Client: The target is the Fic/DOC family N-terminal domain from Bacteroidales.

Target sequence: MSPLKEINAIFVKSNKLINFLYSSMYTPPFTISSRAIHLIADISALVERYAIRMEQEDALLLRKINRIKTIQGSLAIEGNTLSESQITDILDGKHIVAPIREIQEVRNAIKTYNSYHTA

Starting minibinder: MSKDKKILKQAKKISATIKKILKLIRKKKKSKSAKKRAKILEKITDALEKLKKQYEKLEKIRS

Predicted complex (target, then binder):
Amino acid sequence: MSPLKEINAIFVKSNKLINFLYSSMYTPPFTISSRAIHLIADISALVERYAIRMEQEDALLLRKINRIKTIQGSLAIEGNTLSESQITDILDGKHIVAPIREIQEVRNAIKTYNSYHTA
Amino acid sequence: MSKDKKILKQAKKISATIKKILKLIRKKKKSKSAKKRAKILEKITDALEKLKKQYEKLEKIRS
Repeated sequence: MSPLKEINAIFVKSNKLINFLYSSMYTPPFTISSRAIHLIADISALVERYAIRMEQEDALLLRKINRIKTIQGSLAIEGNTLSESQITDILDGKHIVAPIREIQEVRNAIKTYNSYHTA
Repeated sequence: MSKDKKILKQAKKISATIKKILKLIRKKKKSKSAKKRAKILEKITDALEKLKKQYEKLEKIRS
């Protein structure tokens, strides 16, 4: 199991616990202390901050994946045979064994994509 | 230990603490004595302190 999946699992468990604890604060008799209320709020803030950070990291990965799919699809219409994996390797600066013309087409497409998508 | 192994180990500790808190909540619900309920609530509060510290440590590992 990847660290990302395990962290998400503890966030789900933590949010369920927090919701349950908040629910019991409003059920008589009101027995939860001020200290416990502050701790619940602090934990909730920590969990939310991590969830936002993880969503940002996932969005960056998705944008890279979508860029690779767009490049591969465009070049495949024109007869380029390189796979998404090979295009990823070129983008990452890795060496691949492929026709020089097709590698250069990918490099040109990456350059063109970057000039239209500056973020 | 690799950063990934440190994260997984810390996540297991957090999960164990959540499980402990859930058990304490169940005990509190079954208790009819106000004195026992207050004592269990103190244990829940201490475990919440531990959980907060465990999340703070997880943040340091990821930074």

Consultant: Every structure and binding outcome here is a computed prediction, not a measurement.

Client: Good or bad for binding: I21Y?

Consultant: Bad, with a large predicted loss. Ile21, in the binder's first helix, rests against the target's Leu17. With tyrosine, no reliable binding arrangement emerges. The larger, more polar ring may not fit this greasy spot.

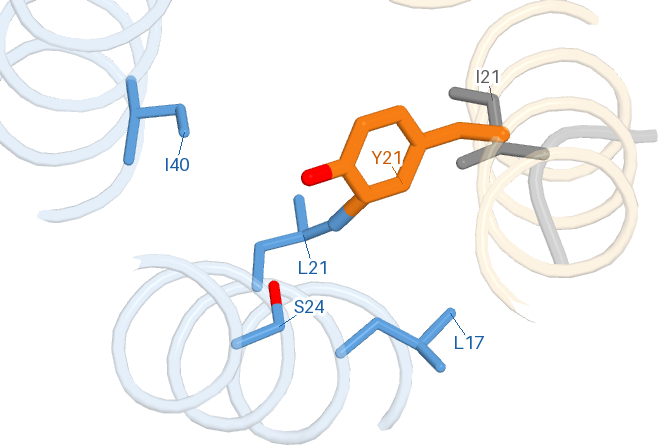
I21Y near the target's Leu17, Leu21 and Ile40, with the old side chain gray, the new one orange and target residues blue. The close-ups each come from a single predicted structure, whose polar contacts are dashed; a bond that most other predictions lack is treated as absent in the text.

Client: What's the verdict on A11P?

Consultant: Neutral in the prediction. The binder's Ala11 touches the target's Glu6 and Ile10, while proline keeps only Ile10. Nearby contacts with the target's Pro3 and Ile7 also go. Proline tends to disrupt helices, so this end may contribute little.

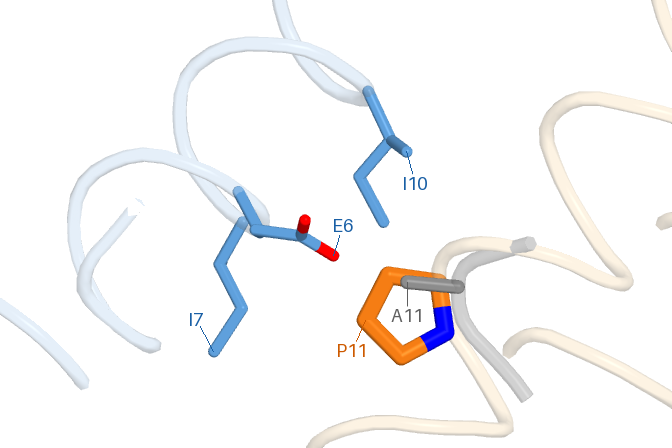
A11P beside the target's Glu6, Ile7 and Ile10.

Client: Would Y55R make the binder hold on more firmly?

Consultant: No, far less firmly, by prediction. Tyr55, in the binder's second helix, nestles among the target's Ile10, Phe11, Ile43, Leu46, Val47 and Tyr50, hydrogen bonding to Ser14 and the Ile10 backbone. With arginine, the binder docks differently and this residue meets the target's Ile40 and Ser44. A charge probably suits that largely hydrophobic pocket poorly.

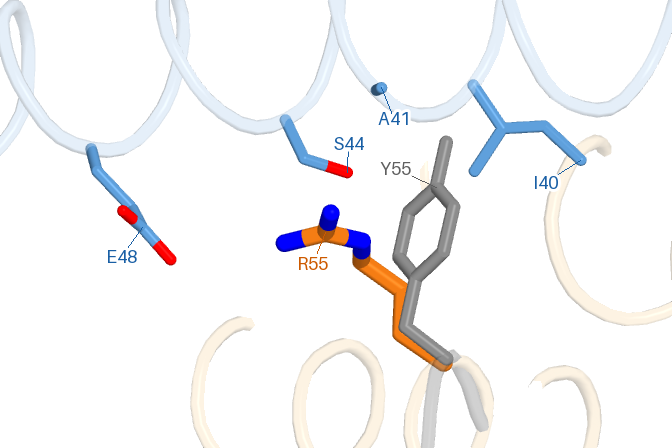
Y55R in superimposed binders, with the target's Ile40, Ala41, Ser44 and Glu48.

Client: Is D46S/L48I good or bad?

Consultant: Bad: predicted binding falls sharply, and no convincing complex forms. In the template, the best design so far, Asp46 makes a salt bridge with the target's Arg35, and Leu48 fits against its Leu21, Leu39, Ile40 and Ile43. Losing the charge, reshaping the hydrophobic side chain, or both could be responsible.

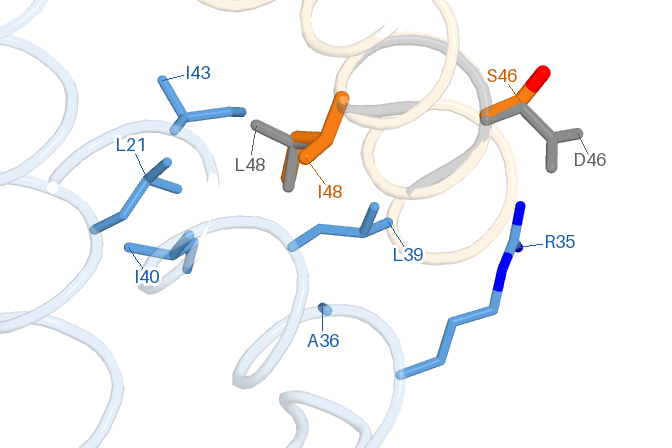
D46S/L48I in an overlay with the target's Arg35, Leu39, Ile40 and Ile43.

Client: And the verdict on L48F/R62N?

Consultant: Strongly unfavourable in the model, again without a dependable pose. Phenylalanine may crowd the space that the binder's Leu48 fills, while asparagine gives up Arg62's salt bridge to the target's Glu57. Their effects can't be separated.

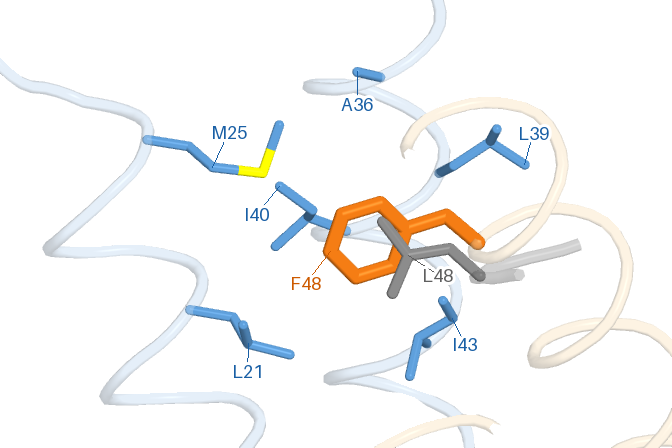
L48F among the target's Leu21, Leu39, Ile40 and Ile43.

Client: Would L58A/E59R give a firmer hold?

Consultant: No, a much looser one is expected. The binder's Leu58 and Glu59 both lean on the target's Tyr50, and Glu59 pairs with its Arg49. Alanine hardly reaches Tyr50, and the new arginine faces the target's Arg49 and Arg53. The binder's Tyr55 also loses the target's Ile10. Lost packing and charge repulsion are both plausible causes.

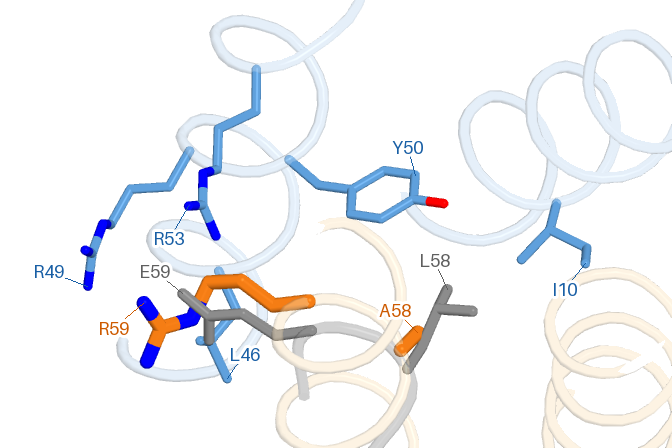
L58A/E59R near the target's Arg49, Tyr50 and Arg53.

Client: Good or bad: R62H?

Consultant: Good, with better predicted binding. Arg62, at the end of the binder's second helix, pairs with the target's Glu57 but sits near the like charge of its Arg53. Histidine hydrogen bonds to the target's Tyr50 and Glu57 and lies against Tyr50, Arg53 and Met54. A good fit with less repulsion probably helps. This variant becomes the template.

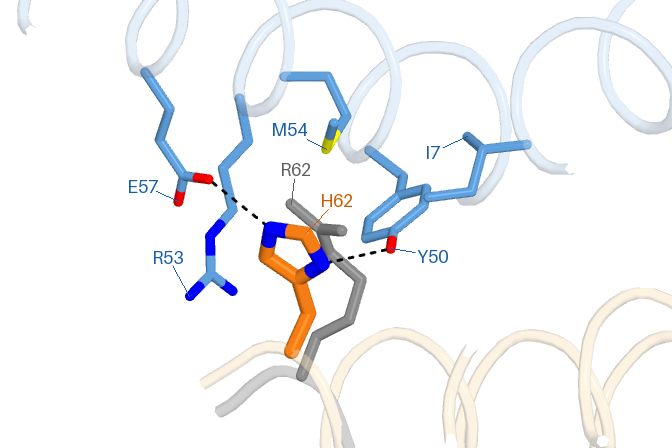
R62H with the target's Tyr50, Arg53, Met54 and Glu57.

Client: What's the verdict on I14V/L41S?

Consultant: Neutral, with predicted binding about unchanged. Valine keeps the contact that the binder's Ile14 makes with the target's Ile10. In the second helix, Leu41 touches the target's Phe30, whereas serine only grazes Thr31. Both smaller residues seem tolerated together, but the template stays.

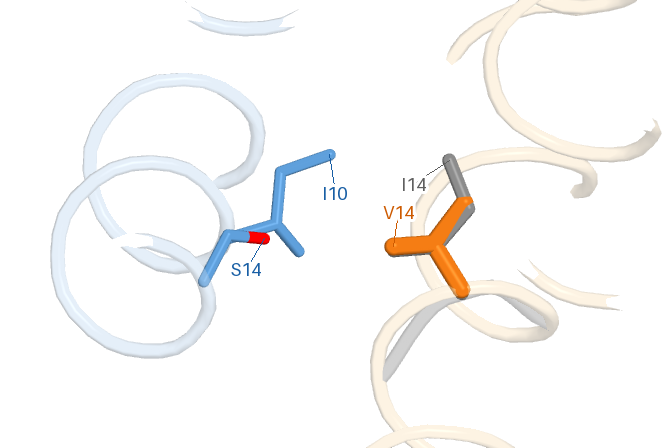
I14V beside the target's Ile10 and Ser14.

Client: With L22Y, would the binder grip more firmly?

Consultant: No, about as firmly, according to the model. Like Leu22, the binder's new tyrosine lies against the target's Leu17, and it adds a hydrogen bond to that residue's backbone. However, the binder's Ile25 loses the target's Leu21, perhaps offsetting the gain. The template keeps leucine.

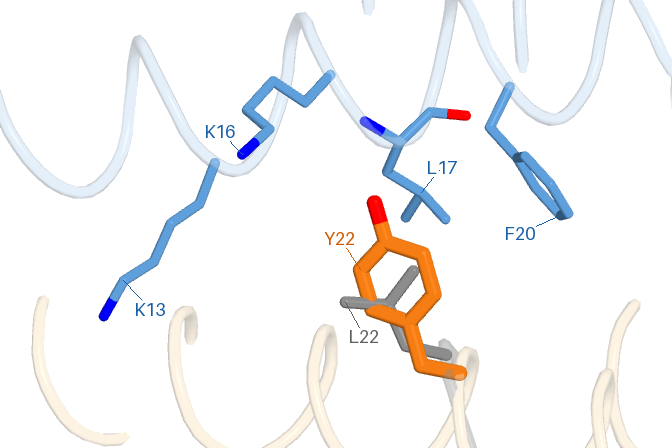
L22Y near the target's Lys16, Leu17 and Phe20.

Client: Is D4S good or bad for binding?

Consultant: Neither, as predicted. Asp4, near the binder's N-terminus, touches the target's Pro3, and the shorter serine only brushes it. This peripheral contact seems dispensable.

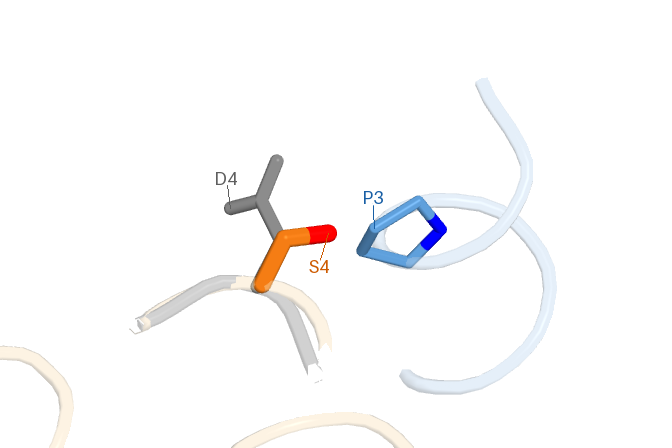
D4S beside the target's Pro3.

Client: Your verdict on I14S?

Consultant: Unfavourable, with much weaker computed binding. The binder's Ile14 covers the target's Ile10, but serine makes no lasting contact. The binder's Ser15 and Ile18 also lose the target's Lys13, and Tyr55 loses its hydrogen bond to the Ile10 backbone. Since valine is tolerated, serine is probably too small and polar.

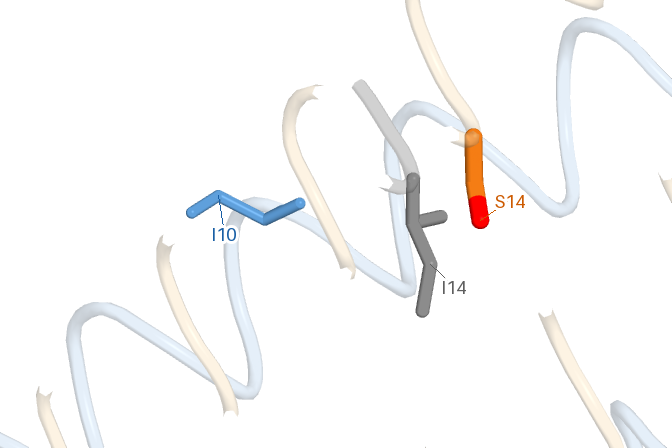
I14S beside the target's Ile10.

Client: Would L22Y/Y55W tighten the hold?

Consultant: Yes, a firmer hold is predicted. The binder's Tyr22 again bonds to the backbone of the target's Leu17. Trp55 gives up tyrosine's hydrogen bond to the target's Ile10 backbone, keeps the one to Ser14, and reaches Phe11 and Tyr50, which Tyr55 misses in the current template. L22Y alone is neutral, so the broader ring probably supplies the gain. Both mutations enter the template.

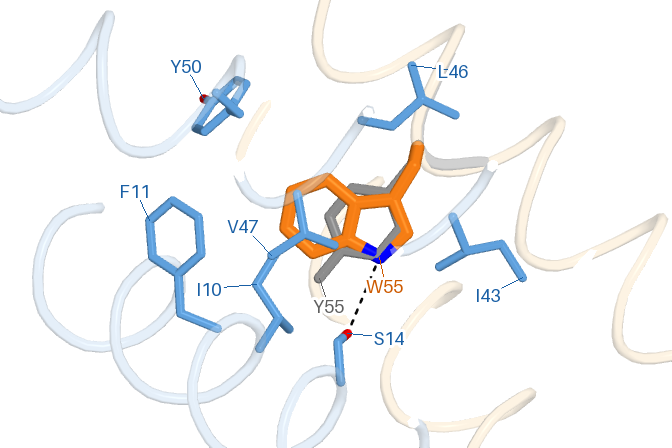
Y55W among the target's Ile10, Phe11, Ser14, Leu46, Val47 and Tyr50.

Client: Good or bad for binding: W55Y/H62F?

Consultant: Bad, by a wide predicted margin. The binder's restored Tyr55 still makes extensive pocket contacts and regains its bond to the target's Ile10 backbone. Phe62 lacks histidine's hydrogen bonds to the target's Tyr50 and Glu57, and no longer rests on Tyr50. This pair alone can't show which mutation costs more.

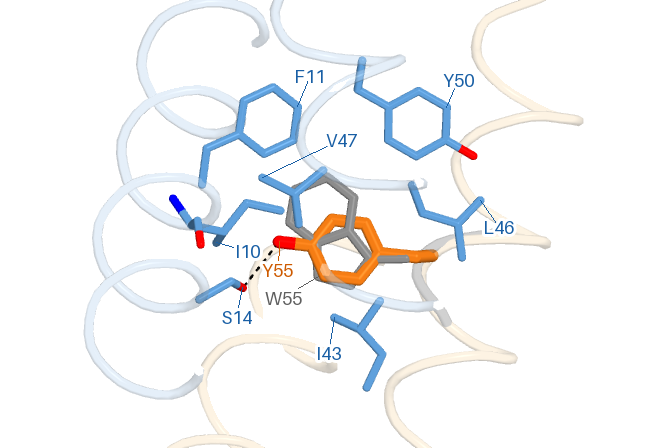
W55Y among the target's Ile10, Phe11, Ser14, Ile43 and Tyr50.

Client: What's the verdict on L8F?

Consultant: Neutral: the model shows little change in binding. The binder's Leu8 touches the target's Pro3 and Glu6, and phenylalanine keeps only Glu6. Extra bulk seems to earn nothing at this edge.

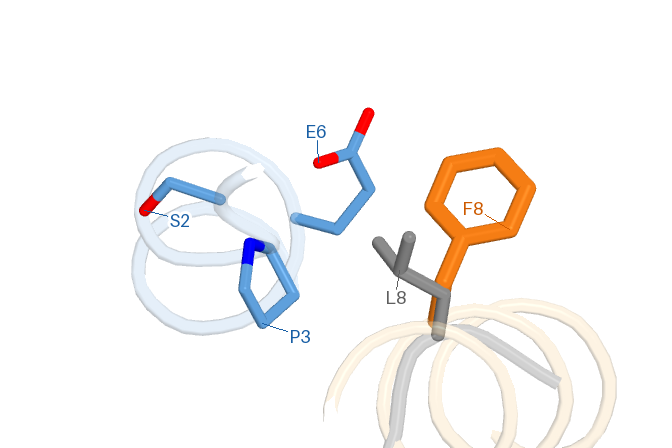
L8F near the target's Ser2, Pro3 and Glu6.

Client: Would H62F alone hold the target more firmly?

Consultant: No, much less firmly in the prediction. The binder's Phe62 still lies against the target's Tyr50, Arg53 and Met54, but loses Glu57 and both hydrogen bonds. A larger, rigid ring with no polar atoms may sit badly here. It could account for much of the loss with W55Y/H62F.

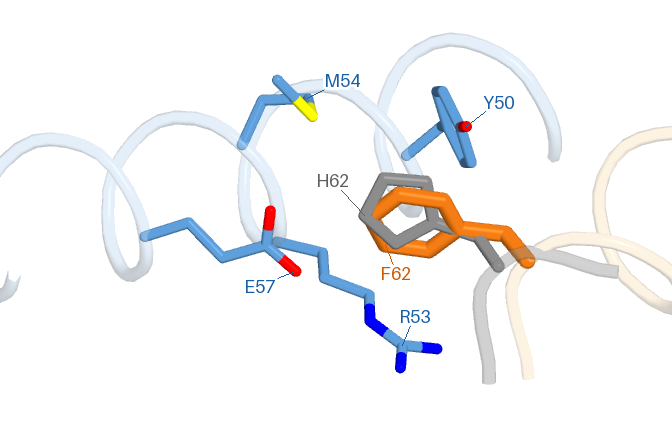
H62F with the target's Tyr50, Arg53, Met54 and Glu57.

Client: Good or bad: H62L?

Consultant: Neither, with predicted binding much as before. Leucine also gives up histidine's hydrogen bonds, but settles against the target's Ile7 and Tyr50, with a backbone hydrogen bond to Arg53. So the missing bonds can't fully explain phenylalanine's result, and shape probably matters too. The template keeps His62.

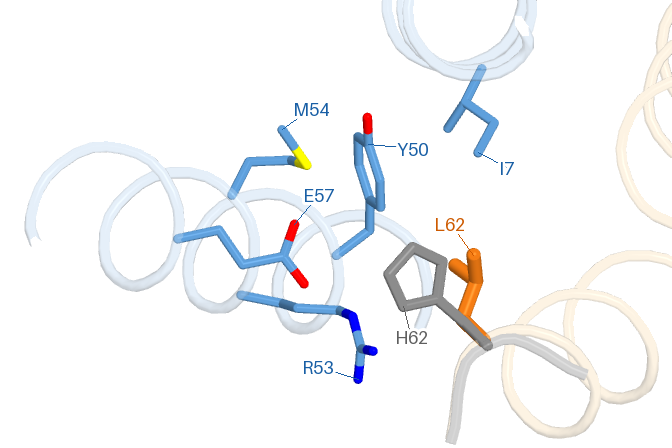
H62L with the target's Ile7, Tyr50, Arg53 and Glu57.

Client: And the verdict on I14M?

Consultant: Unfavourable, with weaker predicted binding. Methionine touches the target's Ile10 just as the binder's Ile14 does, so the contacts don't explain the drop. A compact, branched side chain may fit better than a long, flexible one.

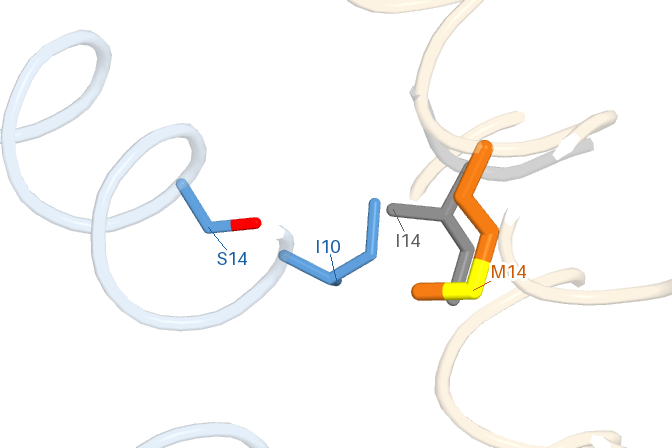
I14M beside the target's Ile10 and Ser14.

Client: Which design is best overall?

Consultant: The one carrying L22Y/Y55W/R62H, which is predicted to bind far better than the start, with a confidently modelled interface.

Final sequence: MSKDKKILKQAKKISATIKKIYKLIRKKKKSKSAKKRAKILEKITDALEKLKKQWEKLEKIHS

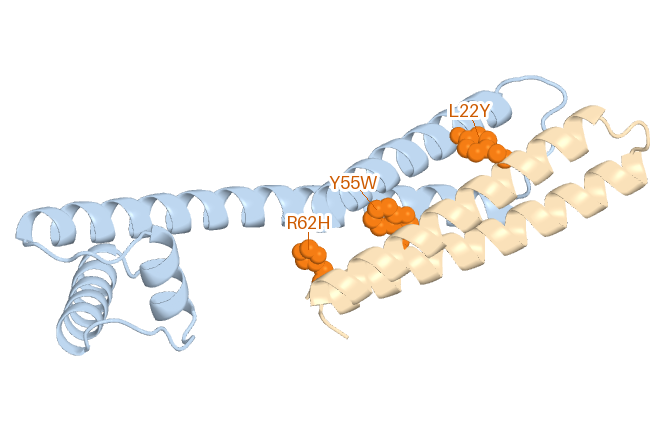
The final complex, with the target pale blue, the binder pale orange and the side chains changed by L22Y/Y55W/R62H as orange spheres.

Client: What does this target want from a binder?

Consultant: The predictions favor two helices covering its hydrophobic face. Binder position 55 wants a large aromatic, preferably tryptophan, among the target's Ile10, Phe11, Leu46, Val47 and Tyr50, with a hydrogen bond to Ser14. Position 14 wants isoleucine or valine against the target's Ile10, and position 21 does better with isoleucine than tyrosine against Leu17. At 62, histidine or leucine suits the patch around the target's Tyr50 and Arg53.

They also favor keeping the binder's Leu48 and Leu58 for packing, and Asp46 and Glu59 opposite the target's Arg35 and Arg49, though that evidence comes only from paired mutations. Binder positions 4, 8, 11, 22 and 41 tolerate the changes tried. The predictions argue against arginine at 55, phenylalanine at 62, tyrosine at 21, and serine or methionine at 14.